Interviewer: The starting design is a nanobody against the bacterial endoribonuclease YoeB.

Target: MARTLQWDFDAWEDYLYWQSYDKKILKRINQLIKDIIRNPFDGIGKPEPLKKNLAGLWSRRIDDEHRIVYIIESDVIIILSCRGHYN

Nanobody: QLQLVESGGGLVQPGGSLRLSCEASGFSVSTNTMYWYRQAPGKQRELVAFINRGGSTNYADSVKGRFTISRDNAKNTVYLQMNSLRPEDTAIYYCAKFDRGGSSIEAYWGKGTPVTVSS

Modelled complex:
């Protein structure tokens, strides 16, 4: 079953930031989102389930500094952040 | 400072009902996506339900049709109405929110409220 894609407001602001300041990173984020939709638990960017205080969330690498952080459920993917890192 | 306080858990027989509450302070539930998670012993936390800013709701497949998330903005409180409870719903239930702070995502969790479904 296809999932809807939902953006947290902070994640959308991150996306708009990249659109203005680094379109190479924006393209990478677009590639990651397409791959998350096709393959939520495996694929590019070294997908991993987060642990401890962030348990229940997933991440993939944008680059050495930045991560995309998201929630996966059977009928929705929620993008929570696509700028910065986590602990 | 942000706080989330869950209540309403307890012991209930299969087929029974419980209503969980999550009272928020330091921020408004009306301008945030609010989540319920649960964690059974020896298992990872799993998402149960969420309600976004616009009031749209989503549920894990295992609880669809039995659980309802809602909120009362005047009381700054989120609810989880749990009906037709099953032993597999036994867990500690947490309410949560996520923010991107300065340079990293932040997760805010309550202390949890235990629910036991057993005959």
């Amino acid at each position: 079953m296809a999932r809807t894609l939902q953006w947290d407001f902070d994640a959308w602001e991150d996306y708009l930031y990249w659109q203005s300041y680094d379109k190479k990173i924006l393209k990478r984020i677009n590639q990651l989102i397409k791959d998350i939709i096709r393959n939520p638990f495996d694929g590019i960017g070294k997908p991993e389930p987060l642990k401890k205080n962030l348990a229940g969330l997933w991440s993939r690498r944008i680059d050495d500094e930045h991560r995309i952080v998201y929630i996966i459920e059977s009928d929705v993917i929620i993008i929570l952040s696509c700028r910065g890192h986590y602990n | 400072q942000l706080q989330l306080v869950e209540s309403g858990g307890g012991l209930v027989q299969p087929g029974g009902s419980l209503r969980l509450s999550c009272e928020a302070s330091g921020f408004s539930v009306s301008t945030n996506t609010m989540y319920w998670y649960r964690q059974a012993p020896g298992k990872q936390r799993e998402l149960v339900a969420f309600i976004n800013r616009g009031g749209s709701t989503n549920y894990a497949d295992s609880v669809k049709g039995r659980f309802t998330i809602s909120r009362d903005n005047a009381k700054n409180t989120v609810y989880l109405q749990m009906n037709s409870l099953r032993p597999e719903d036994t867990a500690i239930y947490y309410c949560a929110k996520f923010d991107r702070g300065g340079s990293s995502i932040e997760a805010y969790w309550g202390k949890g409220t235990p629910v036991t479904v057993s005959s």

How does it sit?

Designer: All structures and outcomes here are computed predictions, not assay measurements. Numbering is sequential along each chain, not by antibody convention. In the binder's CDR3, Phe98 and Ile105 cover a hydrophobic target patch of Leu54, Leu57, Val69, Ile71 and Leu80, while Arg100 pairs with target Asp14. CDR2 and nearby framework residues meet the target from Glu73 to Ile78.

Interviewer: That is our template, the best design so far. What about lysine in place of Arg100 and glutamate in place of Ile105?

Designer: Arg100 touches target Asp10, Asp14, Ser81 and Arg83; Ile105 touches target Leu54, Val69 and Leu80. The candidate ranks far lower, with no reliable placement. Burying a negative charge probably costs heavily, though the edits are not separated here.

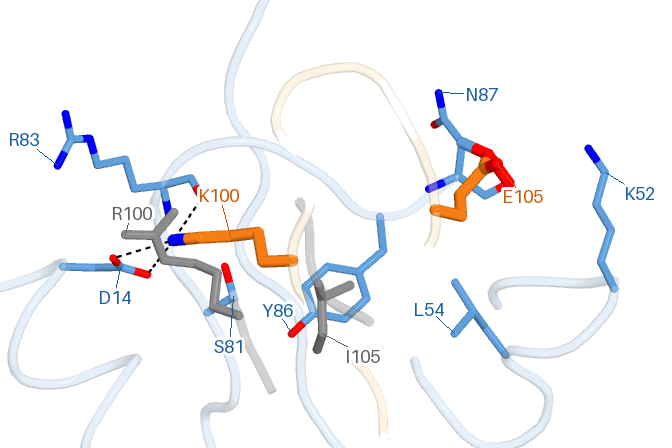
Lysine in place of Arg100 and glutamate in place of Ile105 near target Asp14 and Leu54, with old side chains gray, new orange and target blue. Each close-up shows one of several predicted models, with close polar atoms joined by dashes; the text counts only contacts that most of the models share.

Interviewer: And methionine in place of Arg53?

Designer: This CDR2 arginine rests against target Phe9. The edit is predicted to be harmless but no help. Methionine keeps that contact, suggesting it needs no charge.

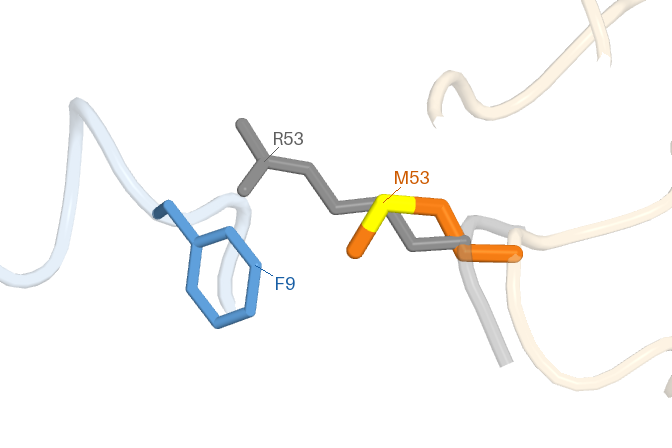
Methionine in place of Arg53, beside target Phe9.

Interviewer: Phenylalanine in place of Ile105, with threonine in place of Ala107?

Designer: Ile105 sits on the hydrophobic patch; Ala107 touches target Asn53 and hydrogen-bonds to it through its backbone. The candidate ranks about level. Phenylalanine adds target Leu57 and Ser81, while threonine trades Asn53 for Leu54, so gains and losses may cancel.

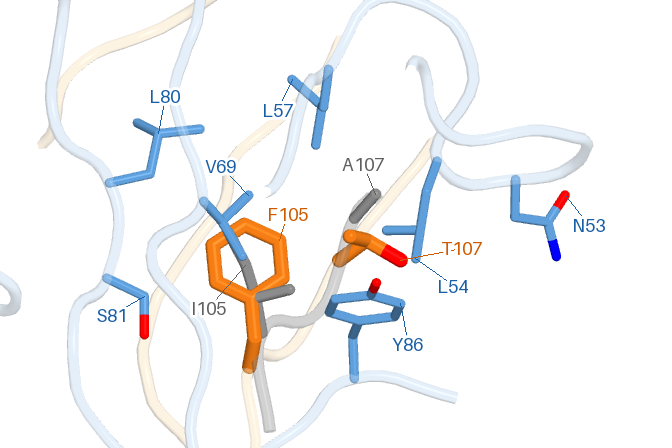
Phenylalanine in place of Ile105 and threonine in place of Ala107, near target Asn53, Leu54 and Leu80.

Interviewer: Histidine in place of Phe98 and threonine in place of Arg100?

Designer: Phe98 covers target Leu57, Ile71 and Leu80, and Arg100 supplies the salt bridge to Asp14. The pair is predicted to be very harmful, leaving no dependable pose. Reduced hydrophobicity, the missing charge or both could be responsible.

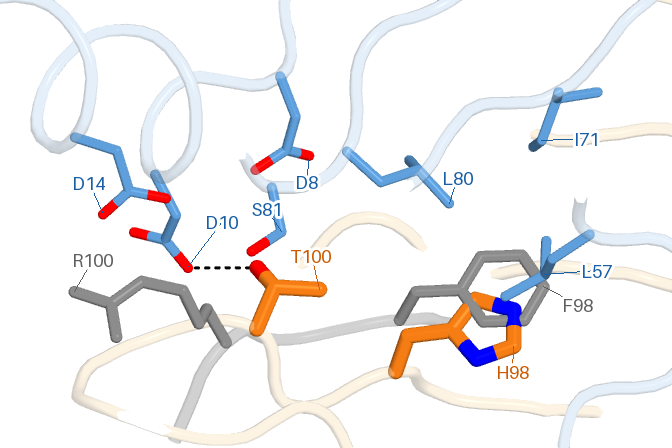
Histidine in place of Phe98 and threonine in place of Arg100, near target Asp14, Leu57 and Leu80.

Interviewer: What about asparagine in place of Ala107?

Designer: Alanine lies against target Asn53. This candidate ranks far lower and cannot be placed confidently. Perhaps the polar amide fits poorly at the hydrophobic patch's edge.

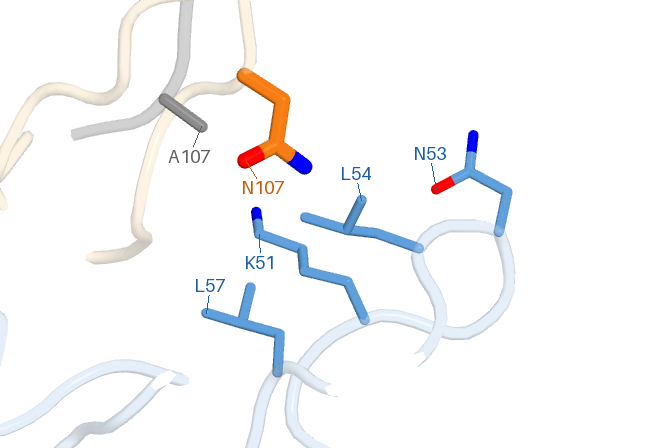
Asparagine in place of Ala107, near target Asn53 and Leu54.

Interviewer: Methionine in place of Phe50 and tyrosine in place of Ile105?

Designer: Phe50, in CDR2, touches target Gln6, Val76 and Ile78; Ile105 covers the patch. The ranking hardly moves. Methionine keeps only Ile78, while tyrosine touches target Leu54, Ser81 and Tyr86 and bonds to the His85 backbone, possibly compensating.

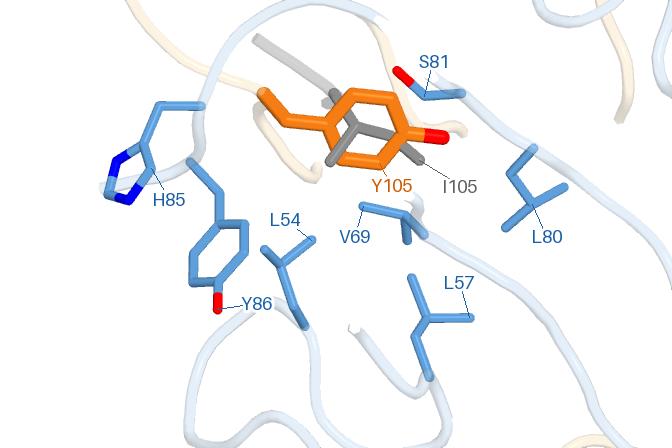
Tyrosine in place of Ile105, near target Leu54, His85 and Tyr86.

Interviewer: And tyrosine in place of Phe98?

Designer: The original ring meets target Leu57, Ile71 and Leu80. The edit is predicted to be helpful and enters the template. Tyrosine keeps Leu57 and Leu80 with no new hydrogen bond, so the contacts leave the gain unexplained.

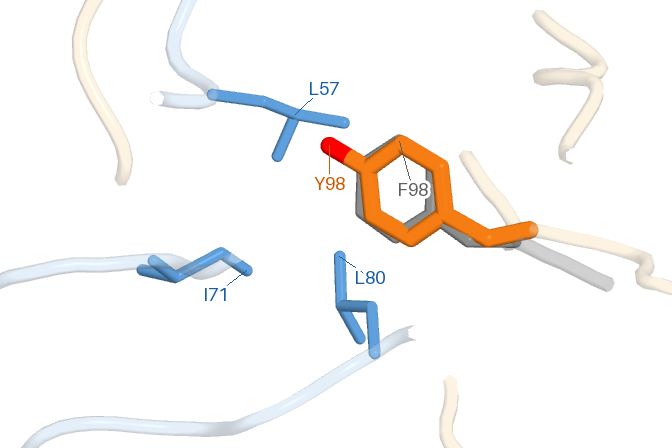
Tyrosine in place of Phe98, near target Leu57, Ile71 and Leu80.

Interviewer: Threonine in place of Ser104, with glycine in place of Ala107?

Designer: Ser104 grazes target His85 and Tyr86, and Ala107 rests on Asn53. The candidate ranks lower. Threonine sits closer to both neighbors, but glycine retains only its backbone bond, and binder Trp109 loses a hydrogen bond to target Asn53. A looser fit there may be the cause.

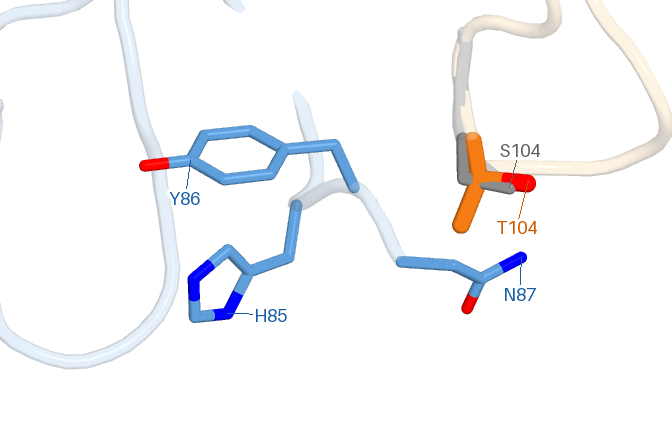
Threonine in place of Ser104, near target His85, Tyr86 and Asn87.

Interviewer: Lysine in place of Arg100, now with leucine in place of Ile105?

Designer: Arg100 pairs with target Asp14 but lies near positively charged Arg83; Ile105 touches target Leu54, Val69, Leu80 and Ser81. This candidate ranks higher and becomes the template. Lysine keeps the salt bridge, hydrogen-bonds to Ser81 and may ease repulsion from Arg83. Leucine contacts Val69 and Leu80. That points to glutamate as the earlier problem.

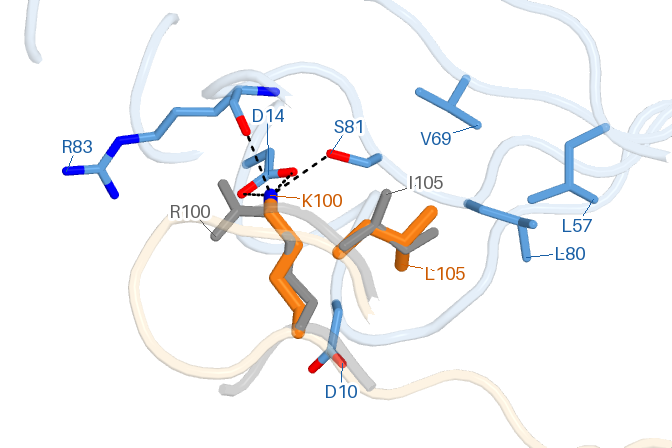
Lysine in place of Arg100 and leucine in place of Ile105, near target Asp14, Val69 and Ser81.

Interviewer: Tyrosine in place of Asn58 and leucine in place of Ser103?

Designer: Asn58, in CDR2, hydrogen-bonds to target Asp75; Ser103, in CDR3, only skims target Arg83 through His85. The pair is predicted to be helpful, and both join the template. Tyrosine keeps the bond and lies against target Glu73 and Val76. Leucine rests on Arg83 and pairs its backbone with that of His85. Broader coverage at either site could explain the gain.

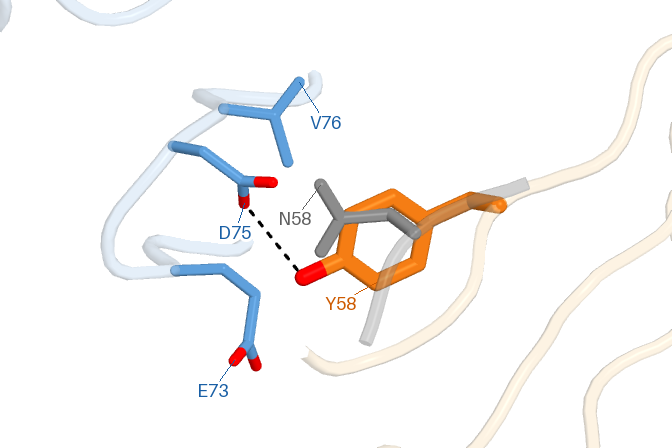
Tyrosine in place of Asn58, near target Glu73, Asp75 and Val76.

Interviewer: What about threonine in place of Ser104 alone?

Designer: Ser104 now hydrogen-bonds to target Asn87. The candidate ranks about the same, so serine stays. Threonine exchanges that bond for contact with target Tyr86, apparently an even trade.

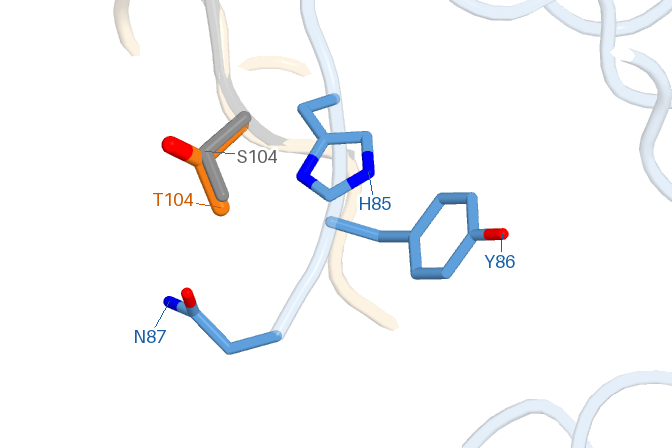
Threonine in place of Ser104, beside target Tyr86 and Asn87.

Interviewer: Arginine in place of Leu105?

Designer: Leu105 touches target Val69 and shares a backbone bond with His85. The edit is predicted to be very harmful. Arginine leaves Val69 to hydrogen-bond with target Ser81 and the Arg83 backbone. The pose shifts, and binder Tyr58 loses its bond to target Asp75. The charge probably cannot settle on the hydrophobic patch.

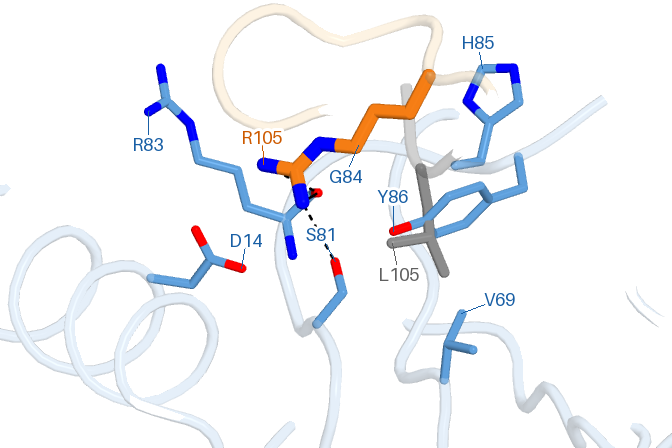
Arginine in place of Leu105, near target Val69, Ser81 and Arg83.

Interviewer: Histidine in place of Ser104?

Designer: Serine's partner is target Asn87. The ranking is essentially unchanged. Histidine leans on Asn87 without the hydrogen bond, suggesting that bond is dispensable.

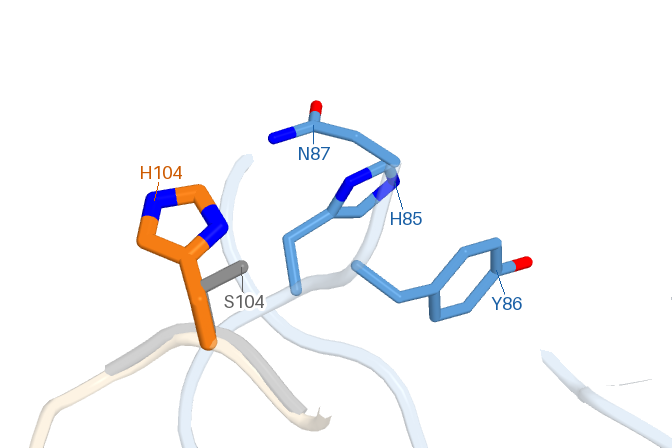
Histidine in place of Ser104, near target His85, Tyr86 and Asn87.

Interviewer: Asparagine in place of Tyr58, with glycine in place of Ser104?

Designer: Tyr58 spans target Glu73, Asp75 and Val76, while Ser104 bonds to Asn87. The candidate ranks lower. Asparagine keeps just the Asp75 bond, glycine makes little contact, and binder Leu103 loses its hold on target Arg83 and His85. The missing ring or a more flexible loop could be to blame.

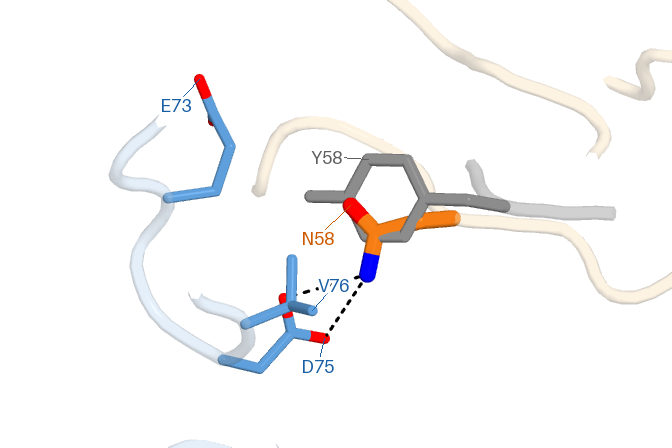
Asparagine in place of Tyr58, near target Glu73, Asp75 and Val76.

Interviewer: Alanine in place of Gly55 and threonine in place of Ser104?

Designer: Gly55, in CDR2, has no lasting partner; Ser104 bonds to target Asn87. The pair is predicted to be harmless, without improving the template. Alanine also finds no partner, and threonine again meets target Tyr86, so little seems to change.

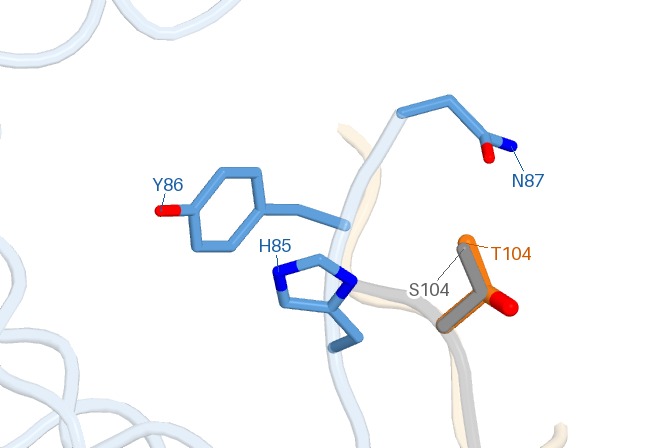
Threonine in place of Ser104, with target His85, Tyr86 and Asn87.

Interviewer: And isoleucine in place of Leu105?

Designer: Leucine contacts target Val69 and the His85 backbone. This candidate ranks lower. Isoleucine touches Val69 and Leu80 but lacks the backbone bond, and binder Tyr98 loses target Leu54. Branching near the backbone may suit this loop less well.

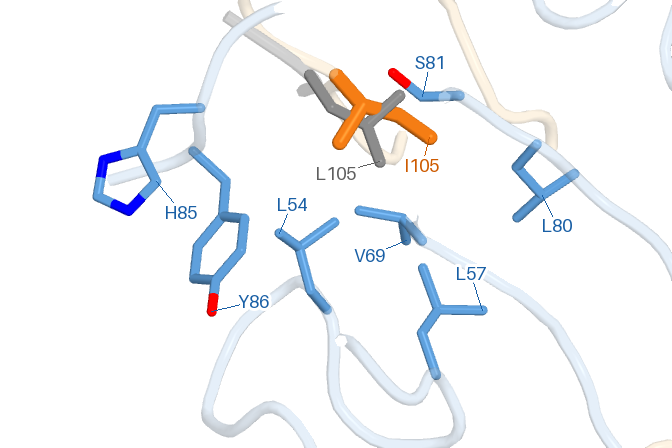
Isoleucine in place of Leu105, near target Val69, Leu80 and His85.

Interviewer: Which design comes out best?

Designer: The one carrying Tyr58, Tyr98, Lys100, Leu103 and Leu105. It ranks far higher than the start, with a confidently predicted interface.

Its sequence: QLQLVESGGGLVQPGGSLRLSCEASGFSVSTNTMYWYRQAPGKQRELVAFINRGGSTYYADSVKGRFTISRDNAKNTVYLQMNSLRPEDTAIYYCAKYDKGGLSLEAYWGKGTPVTVSS

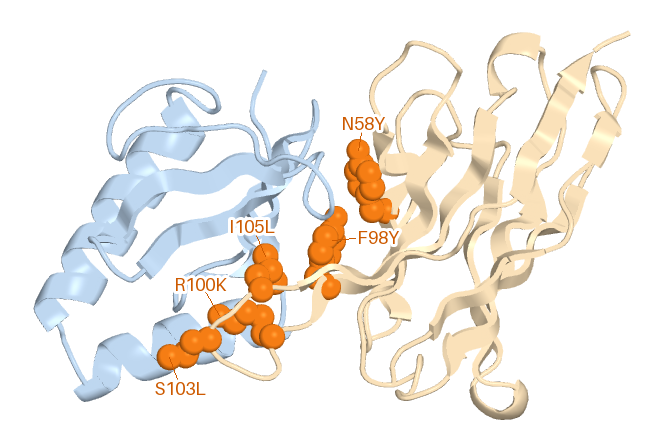
The whole final complex, target pale blue and binder pale orange, with side chains that differ from the start as orange spheres.

Interviewer: So what does this target want from a binder?

Designer: The predictions favor tyrosine at binder position 98 and leucine at 105 over the hydrophobic patch, with a positive side chain at 100, lysine in the best design, reaching target Asp14. They also favor Tyr58 against target Glu73 through Val76 together with Leu103 on target Arg83, and CDR3 backbone bonds to target His85. Binder positions 53, 55 and 104 tolerate some variation. Alanine looks safest at 107. The choices to avoid are asparagine there, a charge at 105, and giving up both the hydrophobic ring at 98 and the charge at 100.